# Redesigning a minibinder for a plant cysteine proteinase inhibitor

Our target is the cysteine proteinase inhibitor from Buddleja alternifolia.

Target sequence: MATEVISPIQGINKPYADTKDGEQKTEYGGITQIPDAQHDIHIIHLARWAVDDYNKETESSLKFKRVVSAKKQIVSGINYYIILEATDHAGHHKKTYEATVWEMNSRELLDFKELHHH

Starting binder: SDEERQELIRILEGALREAKAEHARMKAELEEEKANAGGGAEPERILAFKEKLLERFQRVINISEAHIEALKQ

Here is the predicted structure of the unmutated complex.
Amino acid sequence: MATEVISPIQGINKPYADTKDGEQKTEYGGITQIPDAQHDIHIIHLARWAVDDYNKETESSLKFKRVVSAKKQIVSGINYYIILEATDHAGHHKKTYEATVWEMNSRELLDFKELHHH
Amino acid sequence: SDEERQELIRILEGALREAKAEHARMKAELEEEKANAGGGAEPERILAFKEKLLERFQRVINISEAHIEALKQ
């Protein structure tokens, strides 16, 4: 039940919250903004992929336009929460979408870490 | 290090709990939408897509459970 007490004391909080177990309670959602997601090539790639997958599964014809913003969350893998714009069927109406994309070990998308470490 | 691994486990368990809660919310919303289908809100193919999303979400939950178990051994 909700018997836990969370003490948001300024300056001493980590990405966690206090619990009755004496352990520092991890802040749920550990969801962080991705800086400058609009220009992040990986996020743009994921956003395009999400639109393509949506089109395929729903027999739609959205055209991806841009990333608006994105957040990520550490899970087993990474969840990306992407706000994107796309135009509908005939390209007449630009609309905003929210896509949630999970990425983990895959044969094609396994290792994005190597883009950073060189 | 072992400390880093234990912290990762704690983070992942929290995320898993949140994921299960979100999955339940998505499922309840879809059931409500299906109950209102006589009202004509969503095309049938969109509802089918949402069913597939729930299945994908469940698979990710299962993968997460297996991953956390492997980390604990």
């Amino acid at each position: 039940m909700a018997t836990e007490v969370i003490s948001p004391i300024q300056g001493i909080n980590k990405p966690y919250a206090d619990t009755k177990d004496g352990e520092q309670k991890t802040e749920y959602g550990g969801i962080t903004q991705i800086p400058d997601a609009q220009h992040d090539i990986h996020i743009i790639h994921l956003a395009r992929w999400a639109v393509d997958d949506y089109n395929k599964e729903t027999e739609s014809s959205l055209k991806f336009k841009r990333v608006v913003s994105a957040k990520k969350q550490i899970v087993s893998g990474i969840n990306y929460y992407i706000i994107l714009e796309a135009t509908d069927h005939a390209g007449h109406h630009k609309k905003t979408y929210e896509a949630t994309v999970w990425e983990m070990n895959s044969r094609e998308l396994l290792d994005f870490k190597e883009l950073h470490h060189h | 290090s072992d400390e880093e691994r234990q912290e990762l486990i704690r983070i992942l368990e929290g995320a898993l709990r949140e994921a299960k809660a979100e999955h339940a919310r998505m499922k309840a919303e879809l059931e409500e939408e299906k109950a209102n289908a006589g009202g004509g809100a969503e095309p049938e193919r969109i509802l089918a897509f949402k069913e597939k999303l729930l299945e994908r979400f469940q698979r990710v939950i299962n993968i997460s459970e297996a991953h956390i178990e492997a980390l604990k051994q």

Every structure and outcome we discuss is a computed prediction, and none has been measured.

## Lys52Tyr

We begin with Lys52Tyr, in the binder's second helix, and the predicted effect is negative. The lysine forms a salt bridge with target Glu57. Tyrosine instead leans against that glutamate and hydrogen bonds to target Asp53, while binder Arg56 loses its bridges to both acids. Giving up those charge pairs probably costs more than the ring returns, so we keep the starting design.

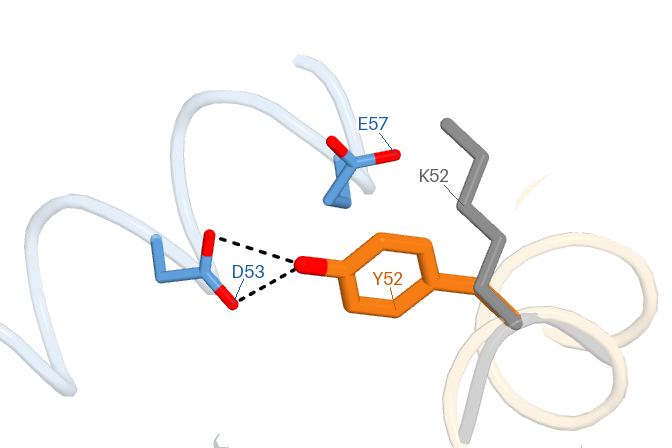
Lys52Tyr beside target Asp53 and Glu57, with the old binder overlaid on the new pose, the old side chain gray, the new one orange and target residues blue. In every panel, a dashed line is a polar contact in that particular model; only those that persist from model to model count as bonds in the text.

## Glu22Lys

In the first helix, Glu22Lys has a positive predicted effect. The glutamate has no steady partner, whereas lysine just reaches target Thr100 and Asp111. Binder Arg45 also comes against target Glu59. These contacts are modest, so the benefit may be electrostatic, with a positive charge replacing a negative one near an aspartate. This variant becomes the parent, the design we build on and compare against.

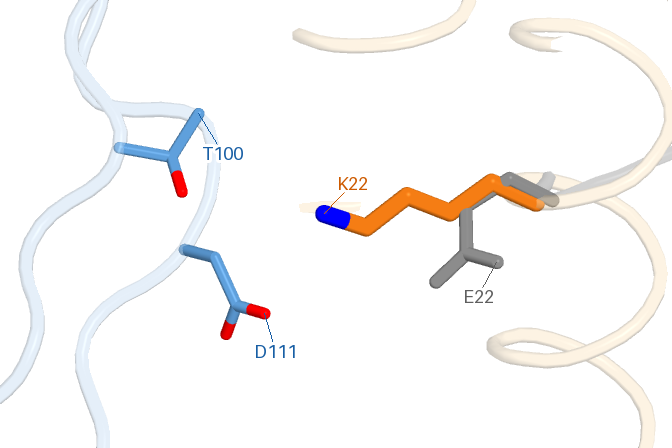
Glu22Lys near target Thr100 and Asp111, with the old binder overlaid on the new pose.

## Glu18Gln/Arg56Met/Arg59Gln

Now take Glu18Gln/Arg56Met/Arg59Gln, where the predicted effect is strongly negative. In the parent, Arg56 bridges target Asp53, Glu57 and Glu108 and hydrogen bonds to the backbone of Leu109, while binder Arg59 also pairs with Glu108. Methionine merely rests against target Glu108 and Leu110, and Gln59 finds no lasting partner. Gln18 gains a hydrogen bond to target Gln73, and the binder shifts. Removing positive charge from an acidic patch is the likely problem, though we cannot separate the mutations.

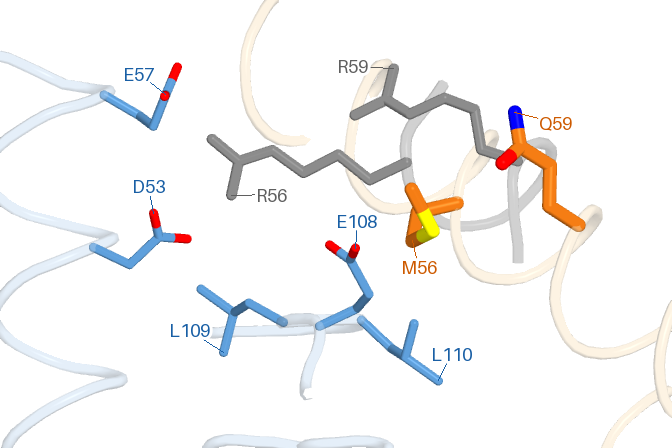
Arg56Met and Arg59Gln with target Asp53, Glu57, Glu108, Leu109 and Leu110.

## Glu7Asp/Phe49Leu/Leu53Met

For Glu7Asp/Phe49Leu/Leu53Met, the prediction is strongly negative. Binder Phe49 spans target Tyr54, Glu57, Thr58, Leu109 and Phe112, and leucine no longer reaches Leu109 or Phe112. Met53 keeps the old leucine's target neighbors, Leu109 through Asp111, and position 7 stays out of contact. Binder Val60 also parts from target Glu108. The nonpolar fit may be poorer, but this variant cannot tell us which mutation matters.

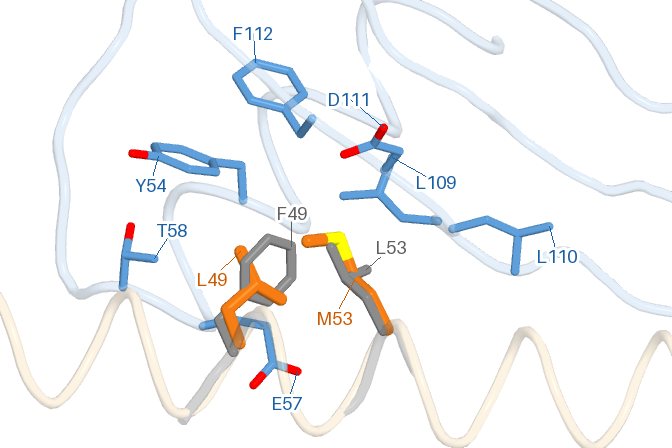
Phe49Leu and Leu53Met among target Tyr54, Glu57, Thr58 and Leu109 through Phe112, with the old binder overlaid.

## Lys52Tyr alongside Lys22

What about Lys52Tyr in the parent carrying Lys22? Its predicted effect is strongly negative. Tyrosine again trades the salt bridge to target Glu57 for a hydrogen bond to Asp53. Binder Arg56 loses its bridges to both, along with its bond to the target's Leu109 backbone. Gains elsewhere, including a bridge from Lys22 to target Asp111, apparently fail to compensate.

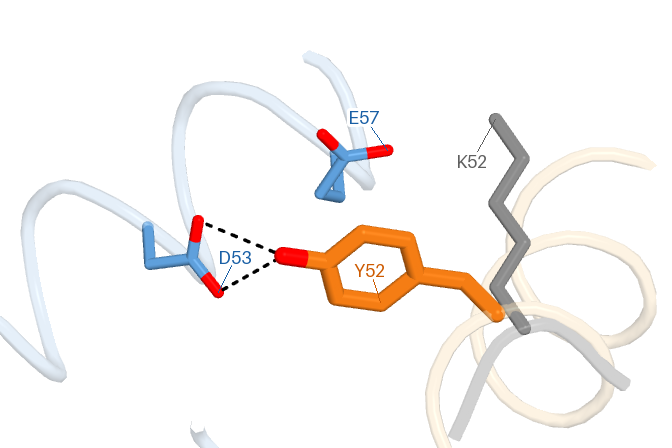
Lys52Tyr next to target Asp53 and Glu57.

## Glu3Asp/Glu7Arg/Arg56Asp

The variant Glu3Asp/Glu7Arg/Arg56Asp comes out negative in the prediction. Position 3 remains free, and Arg7 meets target Pro15. Asp56 gives up the arginine's salt bridges and puts a negative charge close to target Glu108, while binder Lys52 loses its bridge to target Glu57. Lost attraction and new repulsion plausibly outweigh the contacts that binder Lys22 and Met26 gain with target Asp111, although no mutation is isolated here.

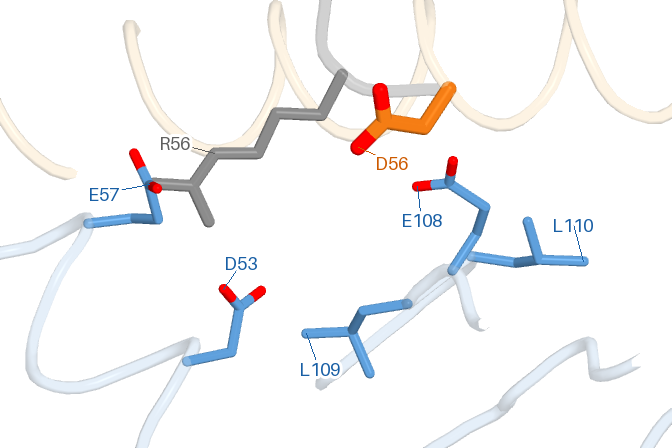
Arg56Asp with target Asp53, Glu57, Glu108, Leu109 and Leu110.

## Val60Tyr

With Val60Tyr, in the second helix, we get a large negative predicted effect. Valine sits against target Trp102 and Glu108. Tyrosine touches target Val75, Trp102 and Leu110 and hydrogen bonds to Asn79, while binder Arg56 stops nestling against Glu108. Notice that reaching more of the target need not help. The ring may simply be too bulky here.

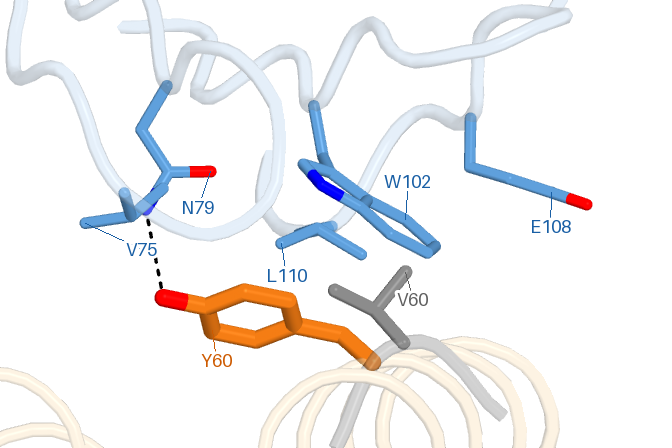
Val60Tyr among target Val75, Asn79, Trp102, Glu108 and Leu110.

## Glu7Asp

On its own, Glu7Asp is neutral in the prediction. Neither acid steadily touches the target, and the only contact lost is between binder Arg45 and target Glu59. We keep the parent, and can infer that the earlier Glu7Asp/Phe49Leu/Leu53Met penalty probably comes from its other mutations.

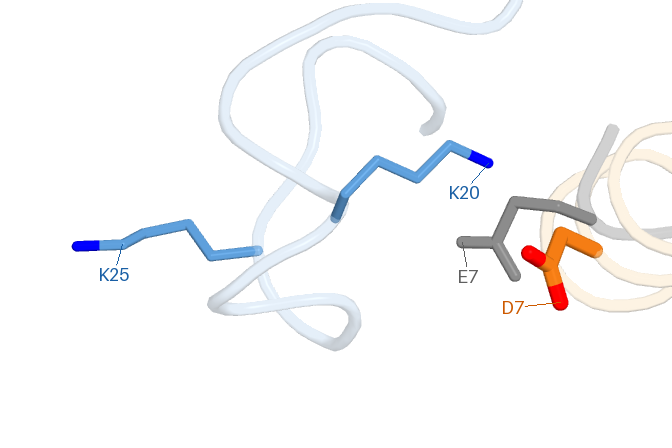
Glu7Asp with target Lys20 and Lys25.

## Glu7Arg

Reversing the charge with Glu7Arg leaves the prediction essentially unchanged. Arginine, like glutamate, finds no stable partner in this variant. This spot on the first helix seems indifferent to charge, and Glu7 stays.

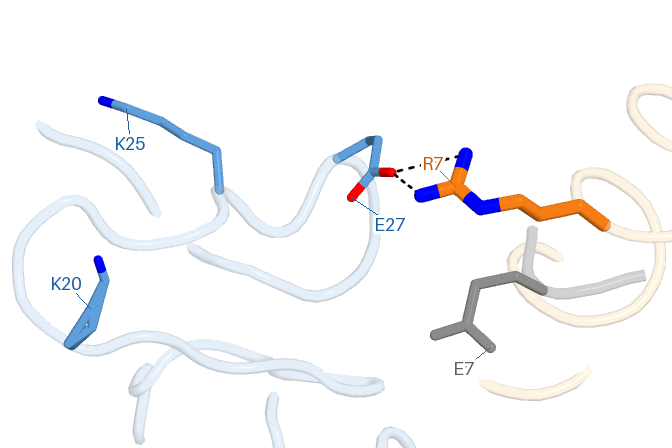
Glu7Arg with target Lys20, Lys25 and Glu27.

## Ile63Phe

Next comes Ile63Phe, whose predicted effect is strongly negative. Isoleucine lies against target Trp102, and phenylalanine extends that contact to Ser76 and Met104. Binder Ser64 gains a hydrogen bond to target Ser76, but Arg56 and Val60 both lose their close fit against target Glu108. Perhaps accommodating the ring disturbs the preceding turns of the second helix.

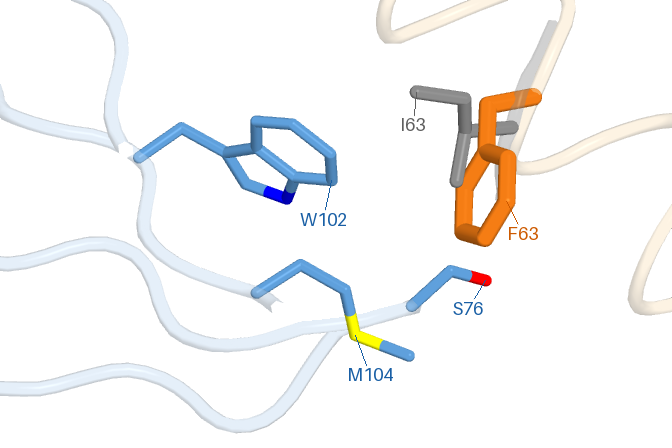
Ile63Phe beside target Ser76, Trp102 and Met104.

## Phe49Gly

Phe49Gly removes a whole side chain, and the predicted effect is neutral. The ring's broad contact shrinks to a graze of target Glu57 and Thr58. The binder repositions, with Lys22 and Met26 engaging target Asp111 and Arg45 bonding to the backbone of target Glu59. These gains may compensate, but the contacts do not really explain such tolerance. Phe49 stays, though we can no longer blame the earlier variant containing Phe49Leu simply on a missing ring.

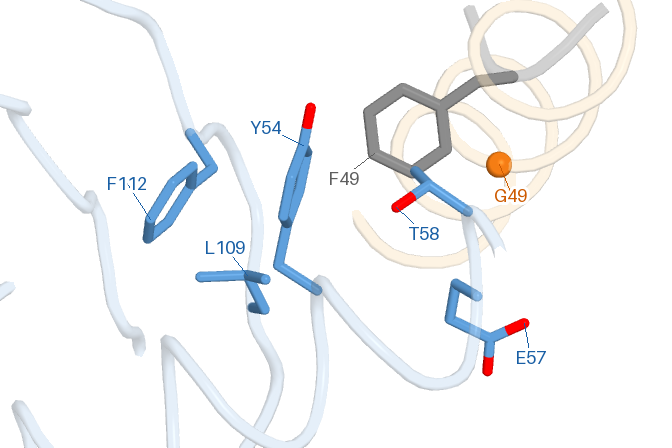
Phe49Gly with target Tyr54, Glu57, Thr58, Leu109 and Phe112.

## Lys22His

Back in the first helix, Lys22His gives a strongly negative prediction. Histidine hydrogen bonds to target Asp111, which lysine only brushes, and binder Val60 loses touch with target Glu108. Histidine is mostly uncharged at neutral pH, so this fits a preference for positive charge, though the contacts leave the size of the drop unexplained.

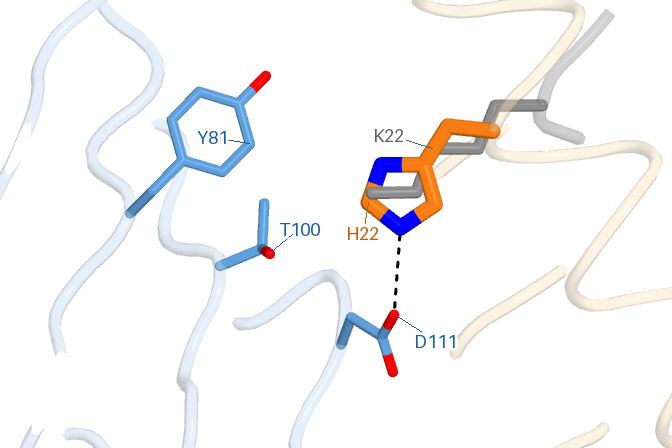
Lys22His near target Tyr81, Thr100 and Asp111.

## Leu12Met

The predicted effect of Leu12Met is negative. Leucine rests on Val75 in a target loop, whereas methionine meets the neighboring Ser76. The binder moves, and its Arg45 leaves target Glu59. Branched leucine may seat the first helix against that valine better than flexible methionine does.

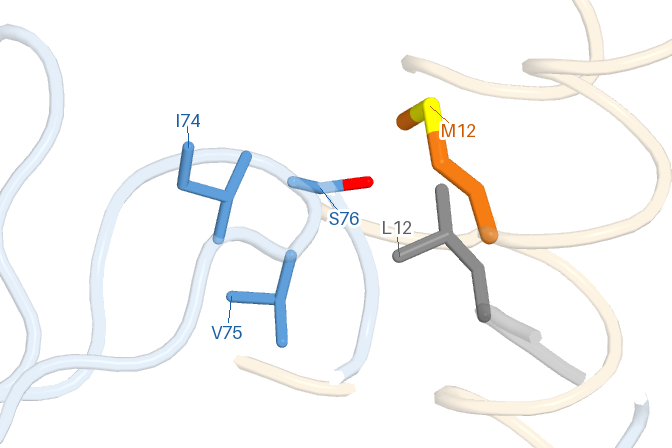
Leu12Met beside target Ile74, Val75 and Ser76.

## Ala15Leu

One turn along, Ala15Leu has a positive predicted effect. Alanine scarcely reaches target Val75, while leucine settles against Tyr28, Gly29 and Val75, and binder Leu12 now meets Tyr28 too. Filling the space between these target loops seems to outweigh what binder Arg56 loses, namely its bridge to target Glu108 and its bond to the Leu109 backbone. Our parent now carries Leu15 and Lys22.

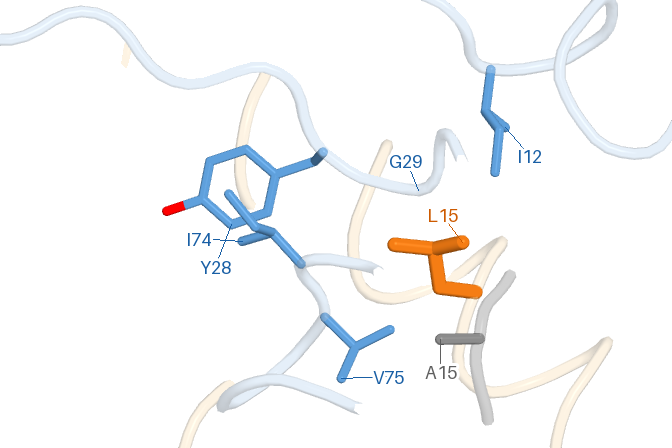
Ala15Leu among target Ile12, Tyr28, Gly29, Ile74 and Val75.

## Leu15Val

Shorten that side chain with Leu15Val, and the predicted effect is negative. Valine keeps target Gly29 and Val75 but misses Tyr28. Binder Arg56 recovers the interactions it just lost, while His67 slips off target Met104. Together with alanine, this suggests that position 15 needs leucine's reach, and we keep it.

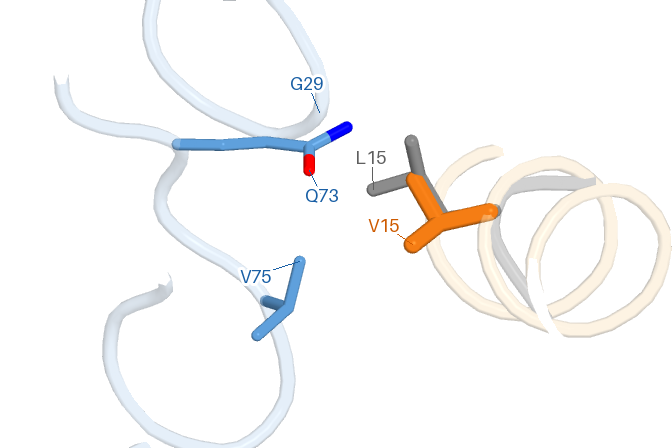
Leu15Val with target Gly29, Gln73 and Val75, with the old binder overlaid on the new pose.

## Met26Arg/Lys52Tyr/Ser64Gln

Across both helices, Met26Arg/Lys52Tyr/Ser64Gln is positive in the prediction. Where Met26 only skims target Leu110, arginine hydrogen bonds to its backbone and forms a salt bridge with Asp111. Where Ser64 hardly meets target Ser76, glutamine lies against it and bonds to its backbone. Tyr52 again bonds to target Asp53, and binder Arg56 again loses its bridges to Asp53 and Glu57, this time regaining target Glu108.

Since Lys52Tyr alone is unfavorable in both earlier parents, the longer polar side chains at 26 and 64 plausibly supply the gain, but neither is tested alone. All three mutations pass into the parent.

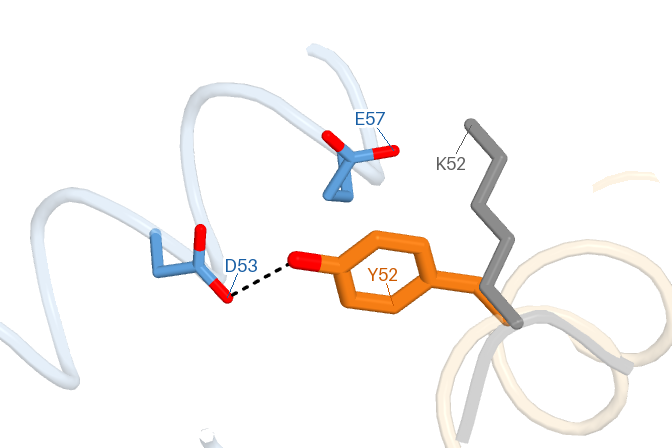
Lys52Tyr within the combined variant, beside target Asp53 and Glu57.

## Arg45Gln

With Arg45Gln, we see no appreciable predicted change. Arginine touches target Thr58, and glutamine has no steady contact. Binder Arg26 also loses its bridge to target Asp111, which cautions us against giving that bridge too much credit. The parent keeps Arg45.

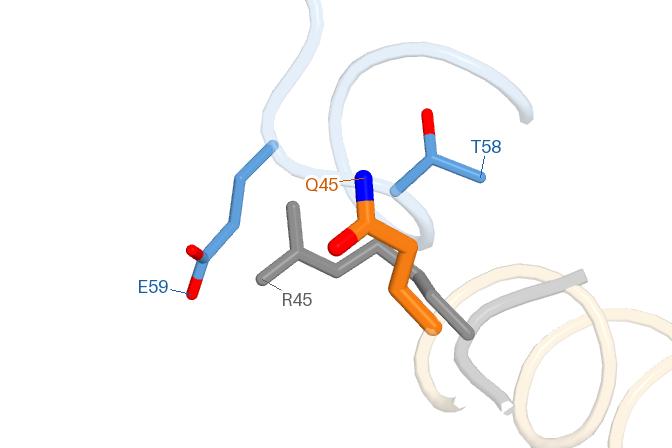
Arg45Gln near target Thr58 and Glu59.

## Val60Leu

Val60Leu adds a single carbon, and its predicted effect is strongly negative. Valine fits against target Trp102, Glu108 and Leu110, but leucine retains only Trp102. The binder shifts, gaining contacts with target Asn13 and Pro15, while its Leu12 leaves target Val75, its Phe57 leaves Leu110, and its Gln64 loses the backbone bond to Ser76. As with tyrosine, extra bulk at position 60 appears to unsettle the interface.

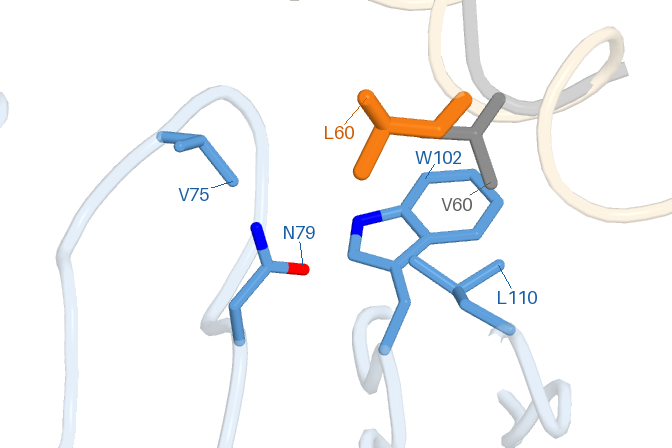
Val60Leu among target Val75, Asn79, Trp102 and Leu110, with the old binder overlaid.

## Ala15Leu/Glu22Lys/Met26Arg/Lys52Tyr/Ser64Gln

Our best design carries these five mutations, and their combined predicted effect relative to the start is strongly positive.

Final binder: SDEERQELIRILEGLLREAKAKHARRKAELEEEKANAGGGAEPERILAFKEYLLERFQRVINIQEAHIEALKQ

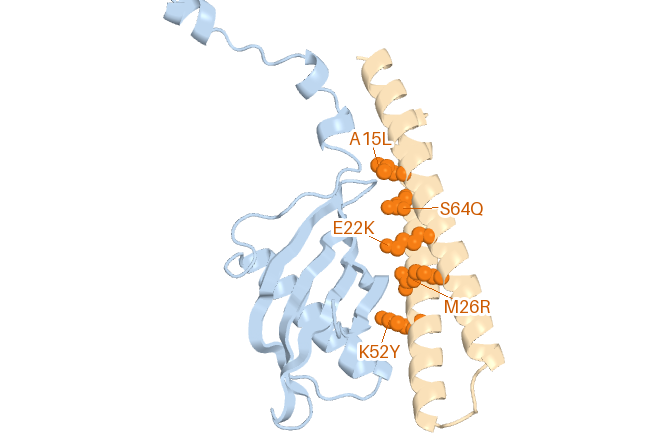
The final complex, with the target pale blue, the binder pale orange and the side chains that differ from the start as orange spheres.

So what does this target want from a binder? On the first helix, the predictions favor leucines at 12 and 15, covering the target loops around Tyr28 and Val75. On the second, they favor compact, branched Val60 and Ile63 against target Trp102, with binder Leu53 and Phe57 beside target Leu110.

Around those nonpolar contacts, the predictions favor positive charge facing the target's acids: binder Lys22 near Asp111 and, on evidence from combined mutations, Arg26 near that same aspartate and Arg56 and Arg59 at Glu108. Binder Gln64 and His67 supply hydrogen bonds to target Ser76. Positions 7 and 45 look tolerant, and Phe49, despite its broad contact, can give way to glycine with little predicted change.

The predictions argue against larger side chains at 60 and 63, shorter ones at 15, methionine at 12, removing positive charge at 22, 56 or 59, and introducing Tyr52 by itself. An added hydrogen bond or a wider contact is no guarantee of better predicted binding, so judge each mutation by what its neighbors lose as well.